Client: The target is a type II toxin-antitoxin system HicA family toxin from Nostocales.

Target sequence: MGKLRVLSAREVCRILEENGFVQVRQRGSHIMMQMQTEDSTITVPIPNYEELRIGTLRSIIRQSGLPRVLFEVT

Starting minibinder: SYYKNYERLKGKSPDFRKLFELIMKILEERGLKDIEKFDLFKLIVETAEKYKLKIPDEEYDEMNDMVWEALQ

Modelled complex:
Amino acid sequence: MGKLRVLSAREVCRILEENGFVQVRQRGSHIMMQMQTEDSTITVPIPNYEELRIGTLRSIIRQSGLPRVLFEVT
Amino acid sequence: SYYKNYERLKGKSPDFRKLFELIMKILEERGLKDIEKFDLFKLIVETAEKYKLKIPDEEYDEMNDMVWEALQ
């Protein structure tokens, strides 16, 4: 597996938006990103930090269902 | 334990208190005491939506912190 980028919440939200998510609201310090699928809705809360810890980024990727390579160093 | 949070809960809405109790019950029943803090926030949001519990948007951080502290 390639190395994950060091990303801000803003950069993660941009990647999510390019891949079918939209920002639907904010709940406290979390930006709520949401994508409609055929059978359901995927919701991913993004903590609004300037630098996300790697564990947080891994959890975001897992919850989003998006390919890890979208978040990797190229 | 969640007993440390009892006084904080007294000042909260009925929906806030119900959500806190539901989250603690879910974590115990599913053995999720090792949950990552980020995954906890998603559980809180999804549970509030499932049970149609309405808490102020700005209080989700406090809920997350209170649950997290109760797990330590």
């Amino acid at each position: 597996m390639g190395k994950l980028r060091v990303l801000s919440a803003r950069e993660v939200c941009r990647i999510l938006e390019e891949n079918g998510f939209v920002q639907v609201r904010q709940r406290g310090s979390h930006i709520m990103m949401q994508m409609q699928t055929e059978d359901s809705t995927i919701t991913v809360p993004i903590p609004n930090y300037e630098e996300l810890r790697i564990g947080t980024l891994r959890s975001i990727i897992r919850q989003s269902g998006l390919p890890r390579v979208l978040f990797e160093v190229t | 334990s969640y007993y440390k949070n009892y006084e904080r809960l007294k000042g909260k809405s009925p929906d806030f208190r119900k959500l806190f109790e539901l989250i603690m019950k879910i974590l115990e029943e599913r053995g999720l005491k090792d949950i990552e803090k980020f995954d906890l926030f998603k559980l809180i949001v999804e549970t509030a939506e499932k049970y149609k519990l309405k808490i102020p948007d700005e209080e989700y951080d406090e809920m997350n912190d209170m649950v997290w502290e109760a797990l330590q």

Consultant: Every structure and binding outcome here is predicted rather than measured.

Client: The first round is p.Phe38Leu. In binder helix 3, Phe38 rests against target Pro47, Thr56 and Ser59. What happens?

Consultant: The variant is predicted to bind much more tightly and becomes the parent sequence. Leucine keeps Pro47 and Ser59, trading Thr56 for target Pro45 and Ile60. This site probably accommodates a slimmer side chain better than a ring.

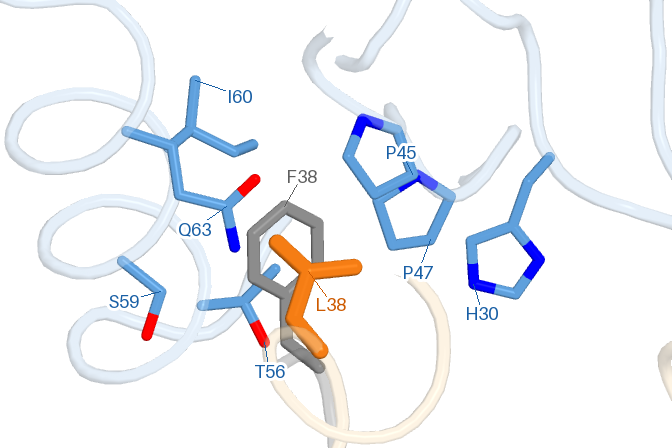
The p.Phe38Leu site, with the old side chain gray, the new one orange, and target residues including Pro45 and Ile60 blue. Dashes in these pictures mark polar contacts in a single prediction; only those that persist from model to model count as bonds in the text.

Client: What about p.Asp61Tyr, in helix 4? The aspartate touches target Gly28 and hydrogen-bonds to Ser29, including its backbone.

Consultant: It comes out far behind in the prediction, with no reliable placement on the target. A bulky ring may fit poorly against this loop and forfeit those bonds.

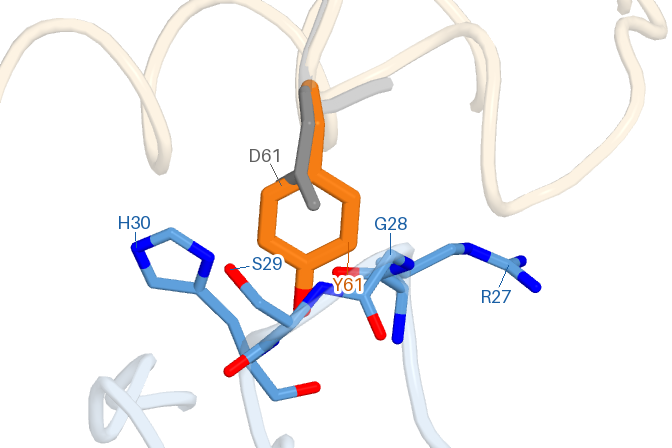
Mutation p.Asp61Tyr, overlaid on the earlier pose beside target Gly28 and Ser29.

Client: And p.Leu38Asn, replacing the leucine against target Pro45, Pro47, Ser59 and Ile60?

Consultant: Predicted binding is about the same, so leucine stays. Asn38 hydrogen-bonds to the target's Pro45 backbone and, through its own backbone, to Gln63, while binder Glu49 loses its salt bridge to target Arg27. Gains and losses may cancel.

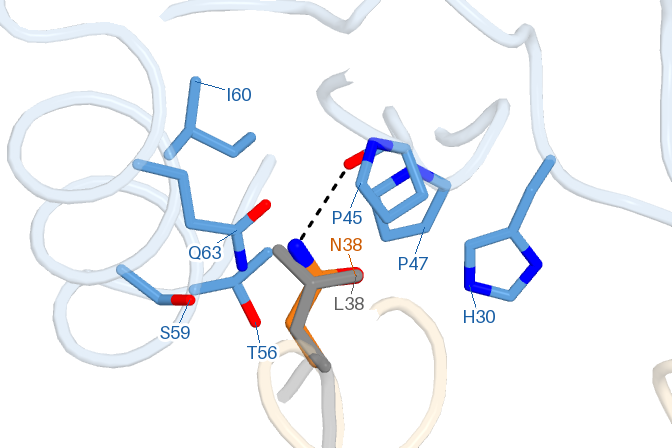
Mutation p.Leu38Asn near target Pro45, Pro47 and Gln63.

Client: Next come p.Leu38Phe, p.Asp39Leu and p.Phe41Tyr. Beside Leu38, binder Asp39 pairs with target Arg62 and hydrogen-bonds to Gln63; Phe41 meets target Arg27, His30 and Pro45.

Consultant: Together they are predicted to weaken binding greatly, and no dependable pose emerges. Restoring the ring at 38 and removing a salt bridge could both hurt, but their effects cannot be separated.

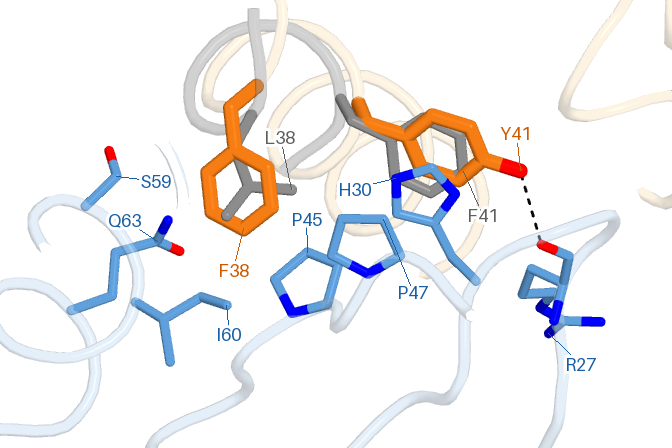
Mutations p.Leu38Phe and p.Phe41Tyr near target Arg27, His30 and Pro45.

Client: How does p.Asp57Lys fare? This helix 4 aspartate forms a salt bridge with target Arg27 and a backbone hydrogen bond with Gly28.

Consultant: The variant is predicted to bind more weakly. The backbone bond survives, but Arg27 loses its bridges to binder positions 57 and 49. Lysine's positive charge probably repels the arginine.

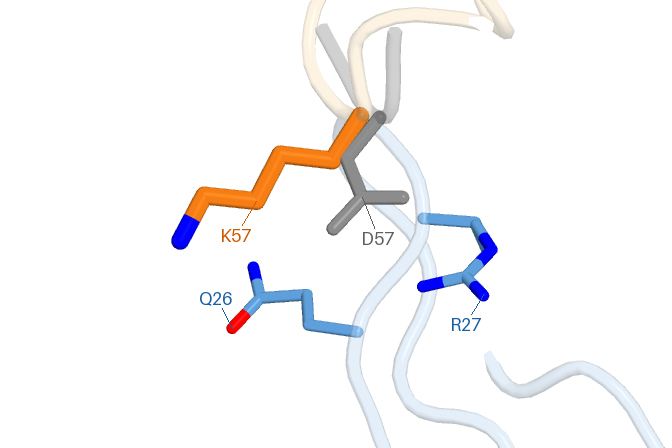
Mutation p.Asp57Lys beside target Gln26 and Arg27.

Client: Consider p.Leu27Ile, p.Val45Ala and p.Glu69Ser. Only Val45, in helix 3, steadily touches the target, at Arg27 and Met32.

Consultant: This set comes out ahead in the prediction and becomes the parent sequence. Ala45 just grazes Met32, and the other two remain off the interface. Binder Glu36 gains a hydrogen bond to target Ser59 and a salt bridge to Arg62. The binder may settle differently, though no single mutation can take credit.

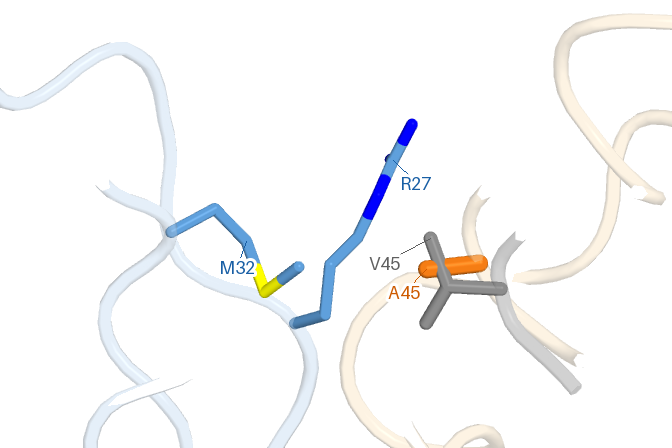
Mutation p.Val45Ala beside target Arg27 and Met32.

Client: What of p.Lys4Arg with p.Glu36Ala? Lys4, in helix 1, has no lasting target contact; Glu36 reaches Ser59 and Arg62 from a binder loop.

Consultant: The pair is predicted to weaken binding sharply. Neither new residue holds onto the target. Losing the acid's bonds is the likelier cause, although the change at 4 could contribute.

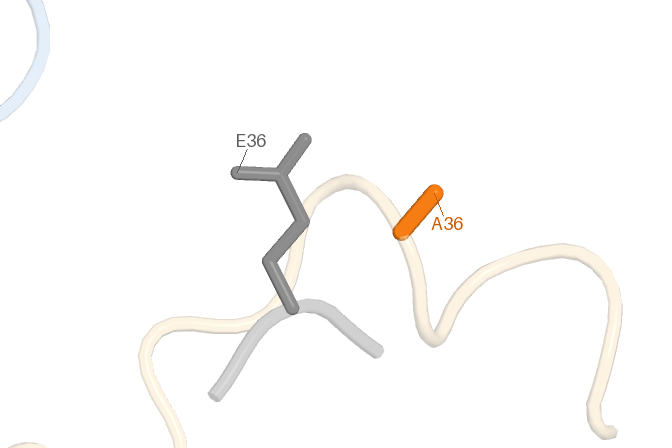
Mutation p.Glu36Ala, with the old binder overlaid on the new pose and no target residue close enough to draw.

Client: Suppose we combine p.Glu36Leu, p.Leu38Phe and p.Phe41Tyr. On the target, Glu36 holds Ser59 and Arg62, Leu38 covers the Pro45 and Ile60 patch, and Phe41 meets Arg27, His30, Met32 and Pro45.

Consultant: The prediction puts this far behind. Leu36 only brushes Arg62, and Phe38 misses Pro45 and Ile60. Tyr41 hydrogen-bonds to the Arg27 backbone, apparently too little compensation.

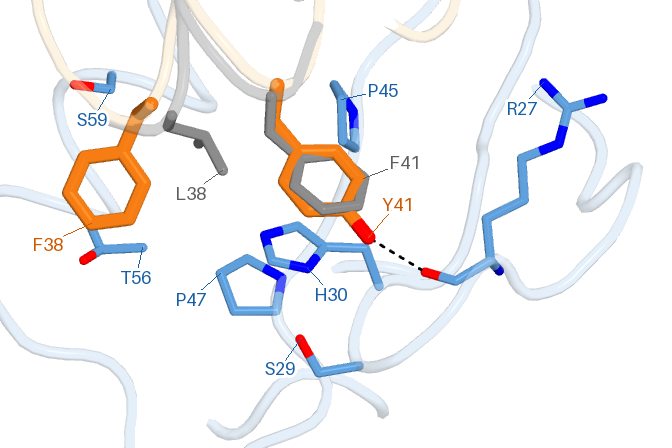
Mutations p.Leu38Phe and p.Phe41Tyr near target Arg27, Thr56 and Ser59.

Client: And p.Leu38Gln with p.Glu49Asp? Leu38 sits on that same patch, while Glu49, further along helix 3, skims target Arg25 and Gln34.

Consultant: These are predicted to strengthen binding, and both enter the parent sequence. Gln38 hydrogen-bonds to target Gln63 and the Pro45 backbone. Asp49 forms salt bridges with target Arg25 and Arg27 and a hydrogen bond with Gln34. The amide seems to satisfy polar groups, and the shorter acid may position its charge better; either could drive the gain.

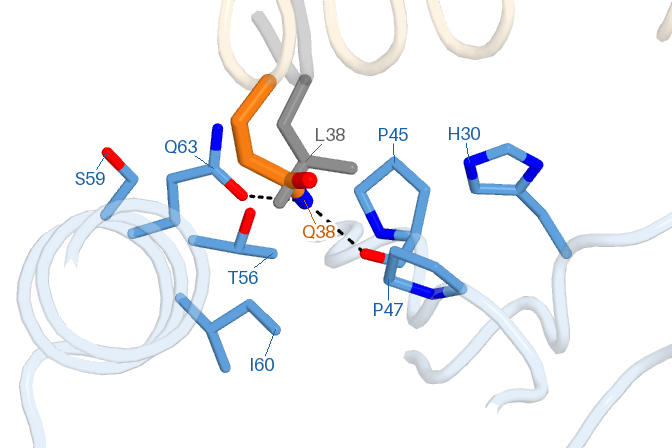
Mutation p.Leu38Gln near target Pro45, Ser59 and Gln63.

Client: Now p.Gln38Ile, p.Phe41Asp and p.Lys42Ala. Gln38 makes those bonds, Phe41 leans on target His30, and Lys42 bonds to the target's Thr43 backbone while touching Pro45 and Gln63.

Consultant: This variant is predicted to bind far more weakly, and its placement is uncertain. Removing two hydrogen-bonding side chains and an aromatic contact plausibly undermines helix 3's hold.

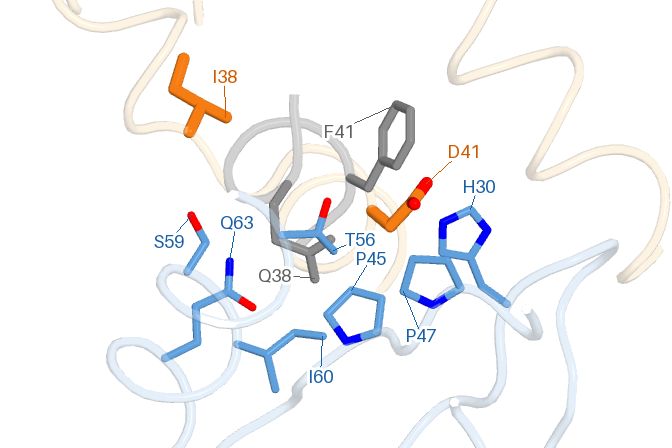
Mutations p.Gln38Ile and p.Phe41Asp, overlaid on the earlier pose near target His30, Pro45 and Gln63.

Client: What about p.Ala45Val with p.Glu46Asp? Ala45's backbone bonds to target Arg27, and Glu46 lies against target Thr43.

Consultant: They come out level in the prediction and are not kept. Val45 reaches target Met32, Asp46 scarcely meets Thr43, and binder Glu36 loses its salt bridge. Added packing may offset the losses.

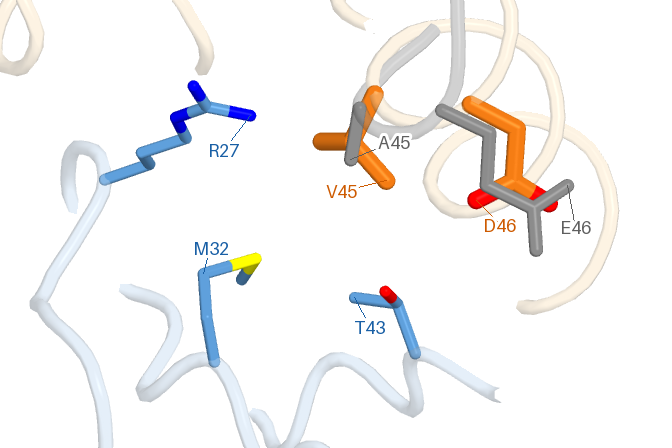
Mutations p.Ala45Val and p.Glu46Asp beside target Arg27, Met32 and Thr43.

Client: This round has p.Asp57Asn, p.Glu58Asp and p.Asp61Pro. On the target, Asp57 contacts Arg27 and Gly28, Glu58 grazes Gly28, and Asp61 bonds to Ser29.

Consultant: The trio falls far behind in the prediction, without a trustworthy pose. Proline may distort helix 4 and cannot replace aspartate's bonds, though the other mutations may share responsibility.

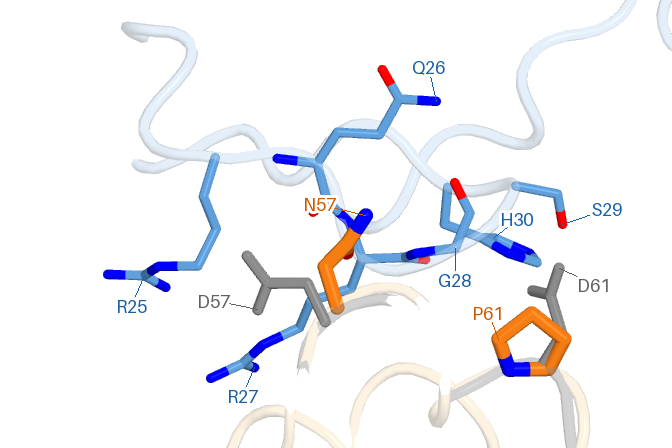
Mutations p.Asp61Pro and p.Asp57Asn, overlaid on the earlier pose beside target Arg27, Gly28 and Ser29.

Client: And p.Tyr60Phe, where the helix 4 tyrosine lies against target Arg27?

Consultant: Predicted binding hardly moves, so tyrosine stays. Phenylalanine keeps that contact, suggesting the hydroxyl is dispensable.

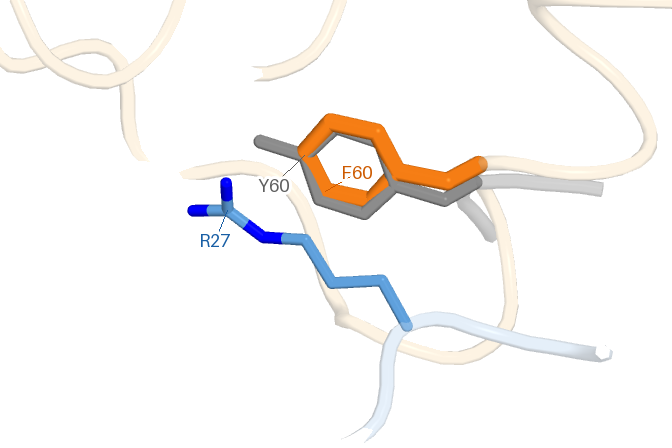
Mutation p.Tyr60Phe beside target Arg27.

Client: How about p.Gln38His, p.Lys42Leu and p.Ala45Gly? Gln38 hydrogen-bonds to target Pro45 and Gln63, Lys42 to target Thr43, and Ala45 to target Arg27.

Consultant: They are predicted to weaken binding greatly. His38 makes extensive contacts, but Leu42 loses the Thr43 bond, Gly45 hardly reaches Arg27, and binder Glu36 releases target Ser59 and Arg62. Those losses, perhaps with glycine loosening the helix, seem to outweigh histidine's contacts.

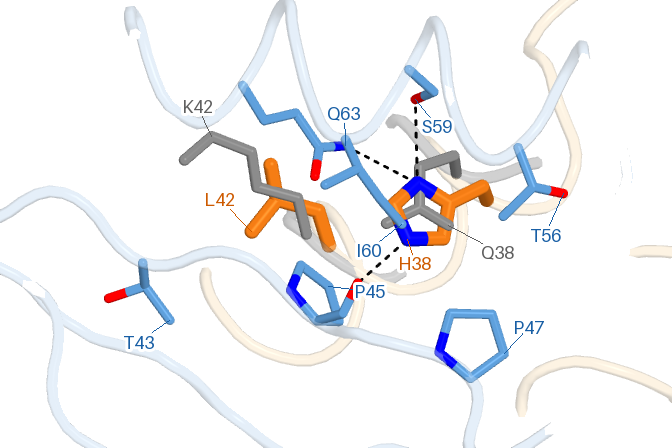
Mutations p.Gln38His and p.Lys42Leu near target Thr43, Pro45 and Gln63.

Client: What does p.Tyr6Arg do? This helix 1 tyrosine has no persistent target contact.

Consultant: The prediction is essentially unchanged, and the parent sequence stands. Arginine also stays off the interface, which probably explains it.

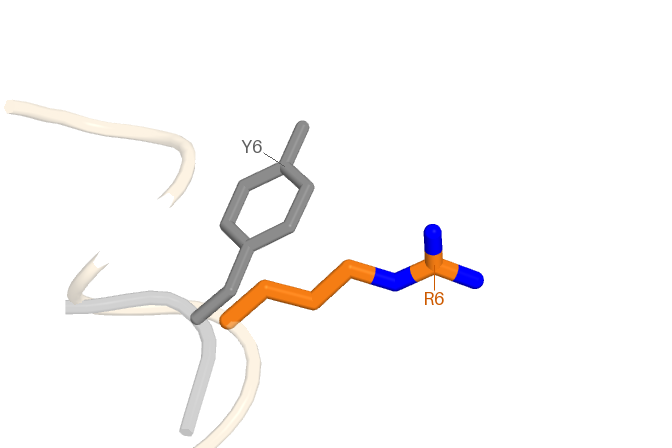
Mutation p.Tyr6Arg, with no target residue close enough to draw.

Client: And p.Glu36Asp, shortening the loop residue bonded to target Ser59 and Arg62?

Consultant: It is predicted to bind about as tightly, so glutamate remains. Aspartate keeps both bonds, suggesting the acid group matters more than its reach.

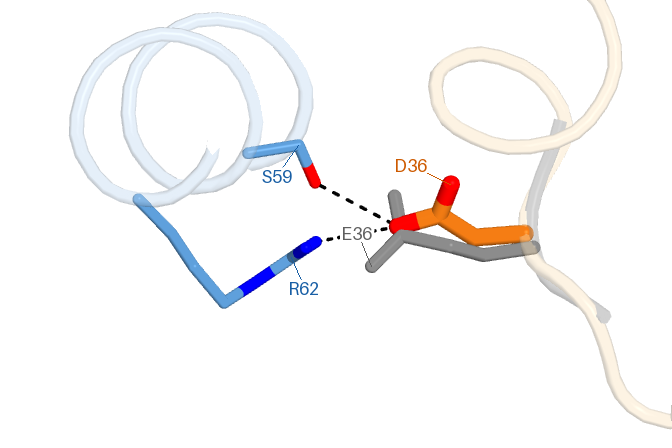
Mutation p.Glu36Asp beside target Ser59 and Arg62.

Client: Which design is best overall?

Consultant: The one carrying p.Leu27Ile, p.Phe38Gln, p.Val45Ala, p.Glu49Asp and p.Glu69Ser. It is predicted to bind far more tightly than the start, with a confidently modelled interface.

Final sequence: SYYKNYERLKGKSPDFRKLFELIMKIIEERGLKDIEKQDLFKLIAETADKYKLKIPDEEYDEMNDMVWSALQ

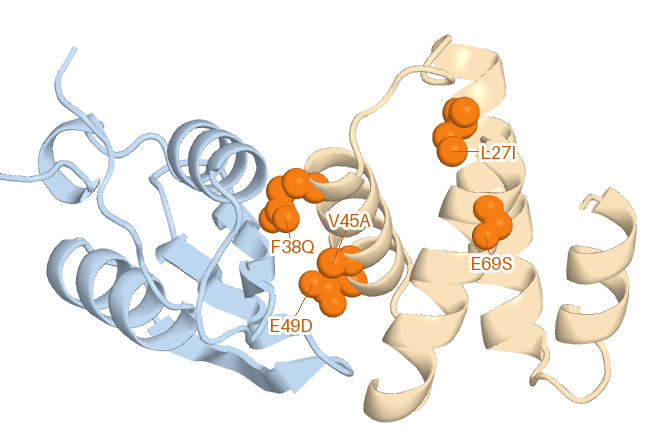
The final complex, with the target pale blue, the binder pale orange, and side chains differing from the start as orange spheres.

Client: What does this target want from a binder?

Consultant: The predictions favor acids facing its arginines: glutamate or aspartate at binder position 36 and aspartate at 39 for Arg62, Asp49 for Arg25 and Arg27, and Asp57 near Arg27. At 38, they favor leucine or an amide that bonds to the target's Pro45 backbone. They also favor keeping binder Phe41 against target His30, Lys42 bonded to target Thr43, alanine or valine at 45, either tyrosine or phenylalanine at 60, and Asp61 against target Ser29. Support for positions 39, 41, 42, 45 and 49 comes only from contacts and combined mutations.

They disfavor phenylalanine at 38, lysine at 57 and tyrosine at 61. Combined mutations also caution against removing the acid at 36 or putting glycine or proline into the contacting helices.